# Interface edits in a helical minibinder against azurin

The target is azurin, a small blue copper protein that carries electrons in bacteria of the phylum Pseudomonadota. The site addressed here is made up largely of loops, with some helical residues, and mixes nonpolar side chains with polar groups.

Target sequence: MNRFLAAAALLGLAICGTAQGQECTQVIEGNDLIQWNVSEIRVSAACEEVTINLIHTGQLAANVMGHNWVLTTAADYMPLATVAAAAGPPEYLPTDDPRIIAATGMIGGGEETSVTFSLAGLEPGGAYTYFCSSPGHYVLMNGSFIIE

Starting binder, 93 residues: DPELARRARENLQALSYLDSKAEIRRYARESPGFTREMAREILRIIEEEGGGPLLARFERSAAQLPSEEDRRELLRYKRNIENVIEVLREIAQ

Modelled complex:
């Protein structure tokens, strides 16, 4: 009566699988204090596509305290962010602007949204900035998107 | 102290939805661990992370909202934060 239970090898493989999935999918939170929960997002250059999950942890509606996640180059960040809100509600974003690499929709408190985009054409070690385009939010709600 | 700062952020978020100084005082009185030290830590966070700049951003954001009703709602939320500052300054003394 010999039972071959190699349970230790199976546990090791399960741990490795979960770590890789997290690198191409990232979560970011915005709140009612006009704040991101993180100042940078890191993804692997090996990711063909990246998914950003945006969570609004506040209670205020999108028309008052809306958040979106907008990705551009660091060079385009200030020129785009200072004019984006003039596109008006609901998105406060000129969605056909070529400086926009990726953007979520606009959400309010208790809501979630996502965007999936290709890293094709982006450079590992390049300078990229994400921000919220709601009126006046970009000054506090910005951060670095890092491809490593 | 990272734990104090974390709890202070949680308290600040909860306090920001209270519409009166009386509700803010009640929250502080009834919440476990809401000491003078907690009040000081919340005030430090507001001053360092959003003091003048944060309150000014609520005004800037509100000025760019196209709806008068939406502007008033955002400015009411800003007044909630101002009430928190006032009450917590009393507690922190």

In the starting design, binder helix 1 meets target D32, L33, T57 and Q59. Helix 4 lies across target L33, I34, M65, P135, G136 and L140, and the following loop reaches target P89 and Y92. Helix 5 contacts target D32, L60, N63 and V64.

All structures and effects on binding are computed, and none has been checked by experiment. Each mutant is made from and compared with the parent, meaning the best design up to that point.

## P53→L/R60→F

The double edit P53→L/R60→F is computed to be strongly favorable. Both positions are in binder helix 4. Arginine at 60 rests against target G136, whereas phenylalanine covers both G136 and P135. A proline ring beside a glycine offers a shallow, uncharged surface that plausibly suits an aromatic ring. Binder I81 also gains contact with target L33.

Position 53 has no persistent target contact before or after, but replacing proline may help the helix form. The contributions of the two edits cannot be separated, and both are carried forward.

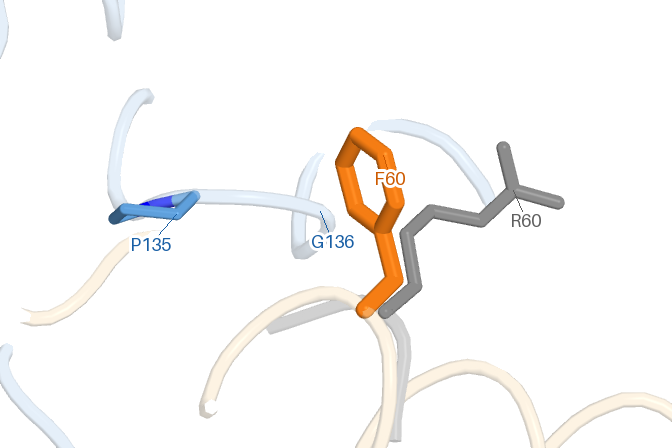
Binder edit R60→F beside target P135 and G136, with the old side chain in gray, the new one in orange and target residues in blue. Throughout, dashed lines are the polar contacts of just the one model drawn; some don't hold up in repeat predictions, and the text doesn't count them.

## E49→S

E49→S is computed to be favorable. The glutamate, in binder helix 3, only grazes target Q35 and L140. Serine settles against Q35 and forms a hydrogen bond to it through its own backbone. Nearby, binder L53 gains contact with target L140 and binder L54 with target I34, while binder Y77 loses target L33. A short, uncharged side chain may let this part of the binder approach more closely. This mutant becomes the parent.

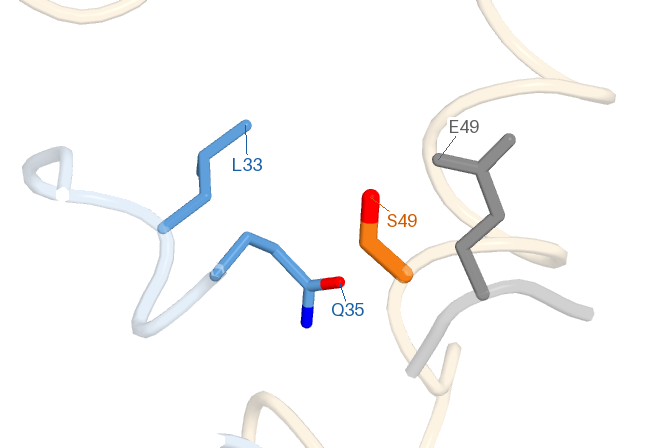
Binder edit E49→S with target L33 and Q35.

## Y17→H/L74→V

Together, Y17→H/L74→V are computed to be strongly unfavorable. In binder helix 1, Y17 forms hydrogen bonds to target D32 and the backbone of target Q59. Histidine touches and bonds to Q59 but loses the link to D32, perhaps because it lacks the reach of tyrosine. In helix 5, valine at 74 keeps the contact that leucine makes with target V64.

Elsewhere, binder L12 leaves target L33, binder Q13 gains target Q59, and binder S49 trades its packing and backbone bond with target Q35 for a different hydrogen bond to that residue. The contacts point toward position 17, although this mutant alone cannot assign the cause. The parent is retained.

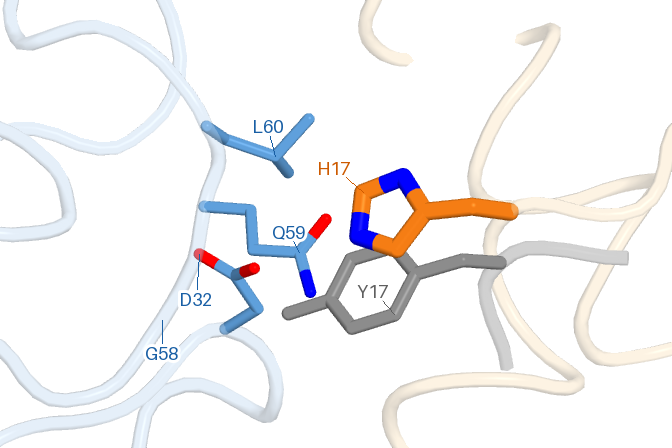
Binder edit Y17→H with target D32, G58, Q59 and L60.

## R57→L/E73→I

The computed effect of R57→L/E73→I is favorable. In binder helix 4, arginine at 57 lies against target V139 and L140, and leucine keeps both while adding target G136. In helix 5, glutamate and isoleucine at 73 both touch target V64. Each edit replaces a charged side chain next to nonpolar target residues, which may lower the cost of excluding water. Only position 57 changes its contacts, but neither edit is made alone here. Both pass into the new parent.

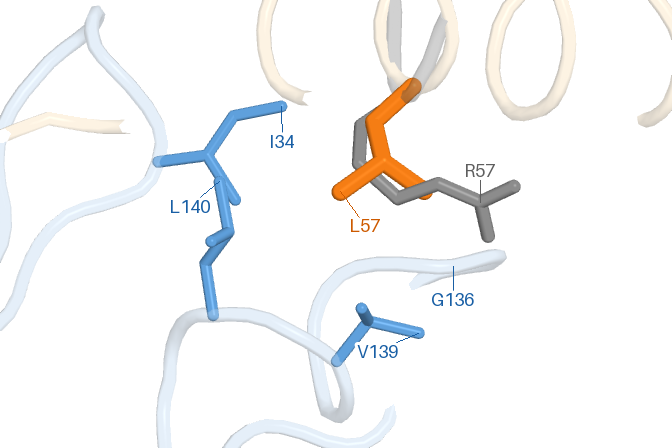
Binder edit R57→L with target I34, G136, V139 and L140.

## L74→W

L74→W is computed to be unfavorable by a large margin. Leucine at this helix 5 position contacts target V64, and tryptophan extends further to target I34 and M65. Binder Y77 also gains a hydrogen bond to the backbone of target D32. However, binder F58 loses target L33 and M65, and binder F60 loses target P135. The bulky indole appears to make its new contacts by displacing F58 from a surface it already fits. The edit is not kept.

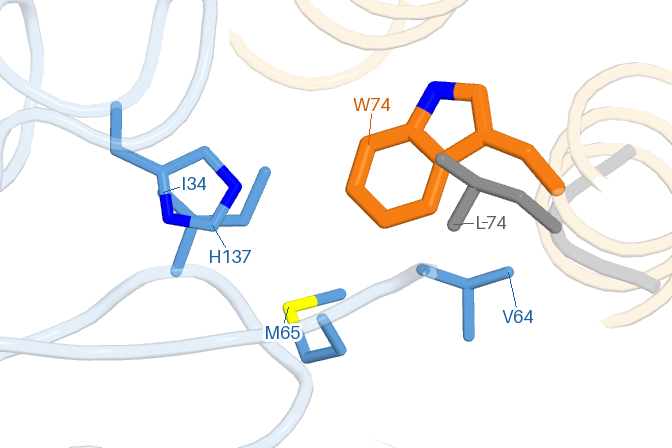
Binder edit L74→W with target I34, V64, M65 and H137.

## Q13→R/I73→T

The pair Q13→R/I73→T is computed to be about neutral. Arginine at 13, in binder helix 1, preserves the hydrogen bond from glutamine to the backbone of target T57, consistent with both side chains being donors. Threonine at 73 is branched like isoleucine and stays against target V64. Both positions seem tolerant, although opposing effects could cancel. The parent is unchanged.

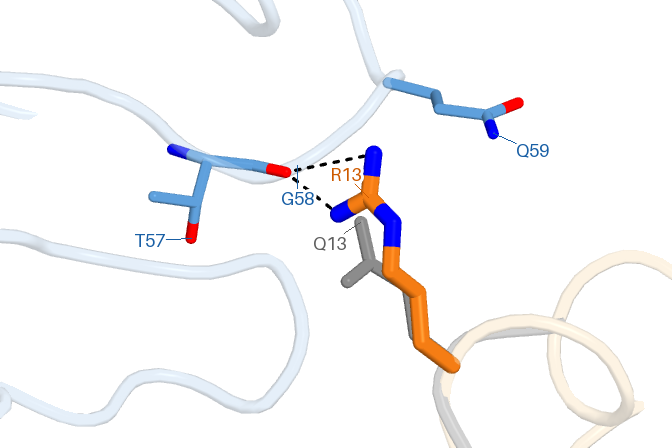
Binder edit Q13→R with target T57, G58 and Q59.

## I73→M

Little change is computed for I73→M. Methionine takes over the contact between binder helix 5 and target V64, and its greater length brings no new partner. Binder F60 loses contact with target P135 at no evident cost, so that loss alone is a weak explanation for any unfavorable result. Isoleucine stays in the parent.

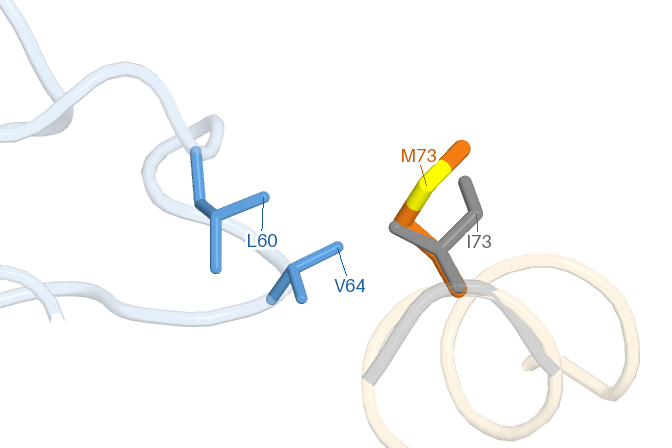
Binder edit I73→M with target L60 and V64.

## L57→F/D70→L

For L57→F/D70→L, the computed effect is strongly unfavorable. The mutant cannot be placed reliably on the target, so its contacts are unknown. In the parent, binder L57 sits against target G136, V139 and L140, while binder D70, in helix 5, bonds to target N63 and touches N63 and V64. A leucine side chain cannot supply that hydrogen bond, and phenylalanine may fit poorly at 57. Either or both could be responsible, and neither edit is carried forward.

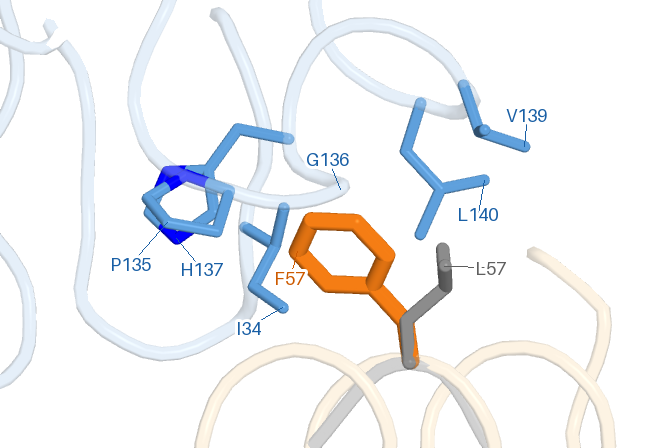
Binder edit L57→F, overlaid on the parent's pose, with target I34, P135, G136, H137, V139 and L140.

## L54→S

L54→S is computed to be unfavorable. From binder helix 4, leucine bridges target L33, I34 and L140, linking nonpolar residues from separate stretches of the target chain. Serine makes only glancing contact with L33 and L140, and binder F60 also loses target P135. The small polar side chain probably leaves this hydrophobic surface poorly covered. The parent keeps L54.

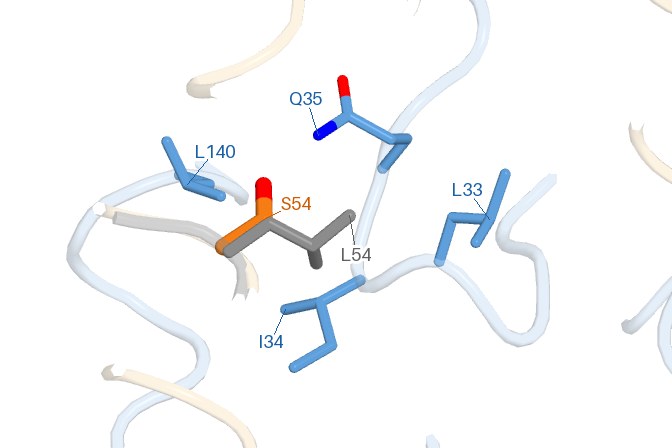
Binder edit L54→S with target L33, I34, Q35 and L140.

## L54→F/I73→Y

An unfavorable effect is computed for L54→F/I73→Y. Phenylalanine at binder position 54 retains target L33 and L140 but loses I34. Tyrosine at 73 keeps target V64 and adds target L60.

The surrounding interface shifts as well. Binder Y17 gains packing against target D32, binder L57 reaches target I34, and binder L53 loses target V139. Binder S49 again exchanges its packing and backbone bond with target Q35 for another hydrogen bond. A rigid ring may fit position 54 less well than leucine, but a cost from the tyrosine cannot be excluded. Both edits are dropped.

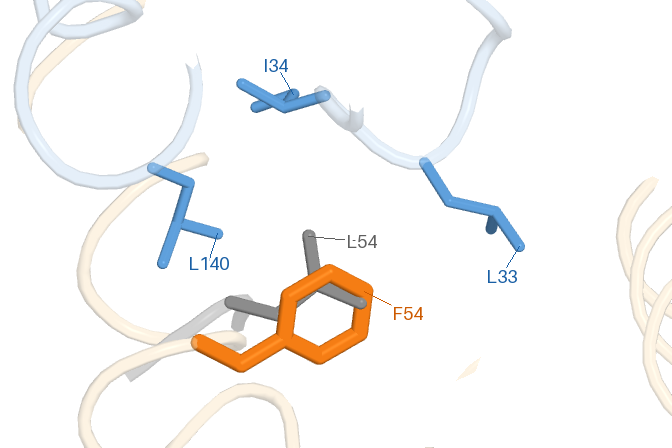
Binder edit L54→F with target L33, I34 and L140.

## S61→A/E86→R

S61→A/E86→R is computed to be essentially neutral. Serine at 61, in binder helix 4, forms a hydrogen bond to the backbone of target P135, a residue that alanine only brushes. Position 86, in helix 5, has no lasting target contact with either side chain. Binder L57 gains target I34. The serine's bond therefore seems either to contribute little or to be offset by the other changes. The parent stands.

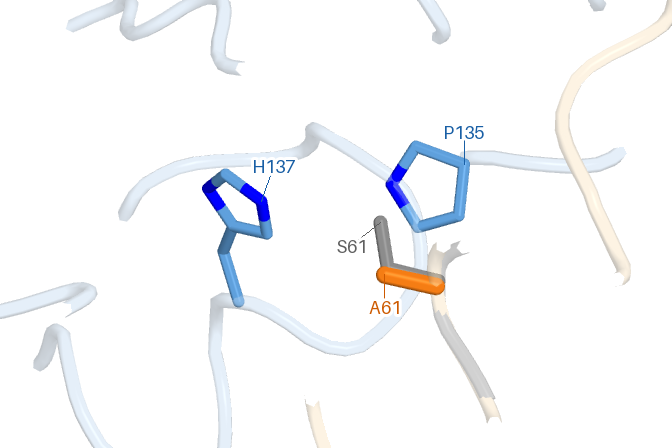
Binder edit S61→A with target P135 and H137.

## Y17→T/S49→T

The combination Y17→T/S49→T is computed to be unfavorable. Threonine at binder position 17 scarcely reaches target Q59 and loses the tyrosine's hydrogen bonds to target D32 and the Q59 backbone. Threonine at 49 keeps contact with target Q35 and adds target L33, but lacks the serine's backbone bond.

Binder L12 and I81 both lose target L33, and binder F60 loses target P135, while binder Q13 gains target Q59. The result fits a need for tyrosine's reach at 17, though both edits remove hydrogen bonding and may share the cost. Neither is retained.

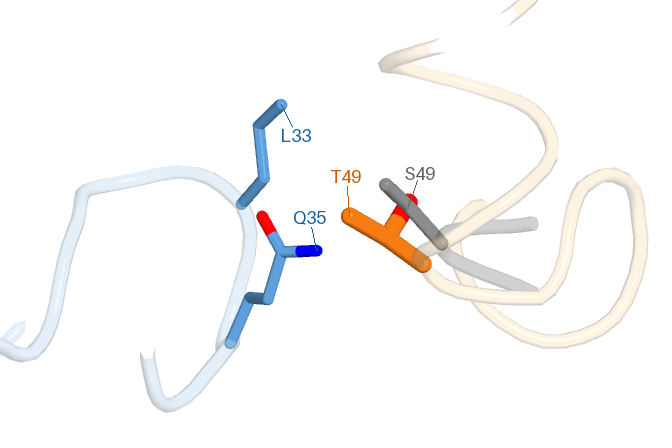
Binder edit S49→T with target L33 and Q35.

## L57→F

On its own, L57→F is computed to be unfavorable. Phenylalanine remains against target V139 and L140 but gives up the leucine's contact with target G136. Its neighbors in helix 4 also lose partners: binder L53 leaves target V139, binder L54 leaves target L140, and binder F60 leaves target P135. The larger ring may prevent the helix from seating closely.

The penalty is smaller than that of L57→F/D70→L on the same parent, which suggests that losing binder D70 adds a cost in the double mutant. L57 is kept.

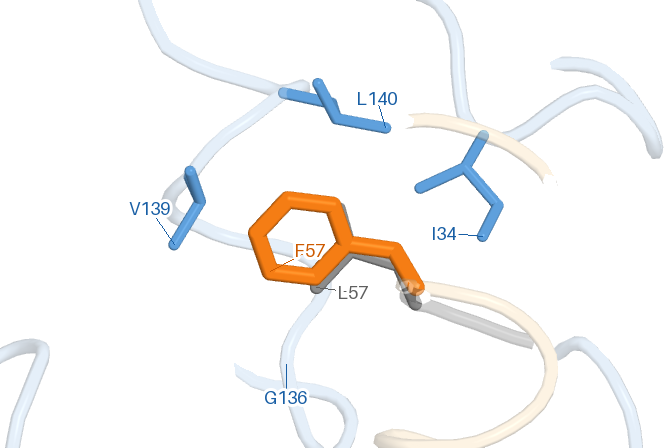
Binder edit L57→F with target I34, G136, V139 and L140.

## F60→Y

F60→Y makes no appreciable computed difference. Tyrosine at this helix 4 position covers target P135 and G136 as phenylalanine does, and its hydroxyl forms no new hydrogen bond to the target. The ring common to both residues appears to provide the contact. Phenylalanine remains in the parent.

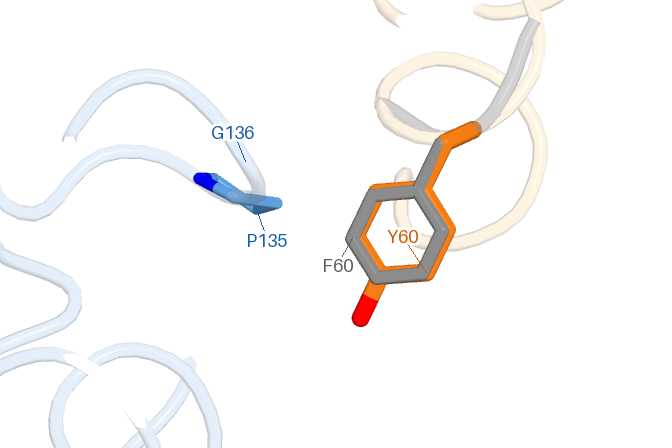
Binder edit F60→Y with target P135 and G136.

## L74→V

Made alone, L74→V is computed to be roughly neutral. Valine maintains the helix 5 contact with target V64, while binder L57 gains target I34 and binder F60 loses target P135. Position 74 thus accepts a smaller aliphatic residue much more readily than tryptophan. The result also implicates Y17→H as the main liability in Y17→H/L74→V, with the caveat that the double mutant has an earlier parent. The edit is not adopted.

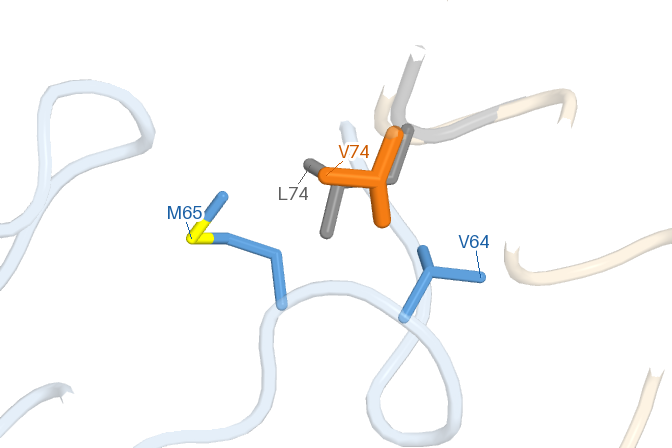
Binder edit L74→V with target V64 and M65.

## The design carrying E49→S/P53→L/R57→L/R60→F/E73→I

The best design overall combines P53→L/R60→F, E49→S and R57→L/E73→I. It is computed to be far more favorable than the starting design, and its interface is predicted with confidence.

Final binder sequence: DPELARRARENLQALSYLDSKAEIRRYARESPGFTREMAREILRIIEESGGGLLLALFEFSAAQLPSEEDRRILLRYKRNIENVIEVLREIAQ

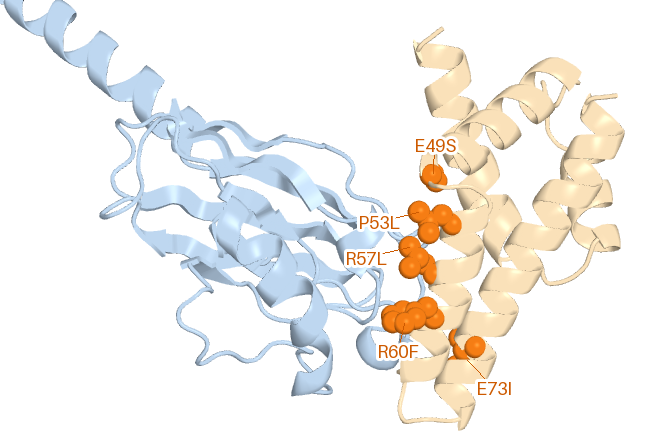
The whole final complex, with azurin in pale blue, the binder in pale orange and side chains that differ from the start as orange spheres.

## What the predictions favor against azurin

The predictions favor a closely fitted nonpolar face on binder helix 4. Leucines at 54 and 57 cover target L33, I34, G136, V139 and L140, with binder L53 alongside. Binder F58 contacts target L33, I34 and M65, although its importance is inferred without a direct edit. At binder position 60, either phenylalanine or tyrosine suits target P135 and G136.

Around this core, the favored binder residues make specific hydrogen bonds: Y17 to target D32 and the Q59 backbone, the small S49 through its backbone to target Q35, and D70 to target N63. The evidence for Y17 and D70 comes from double mutants. Opposite target V64, binder position 74 takes leucine or valine, and position 73 takes isoleucine or methionine. Threonine at 73, arginine at 13 and alanine at 61 also appear tolerated within paired edits.

The predictions argue against serine at binder position 54, shorter replacements for Y17, and leucine in place of D70. They also disfavor extra bulk where aliphatic residues already fit: tryptophan at 74, phenylalanine at 57 and possibly phenylalanine at 54. A larger side chain can touch more of azurin and still lower predicted binding when its neighbors lose their own contacts.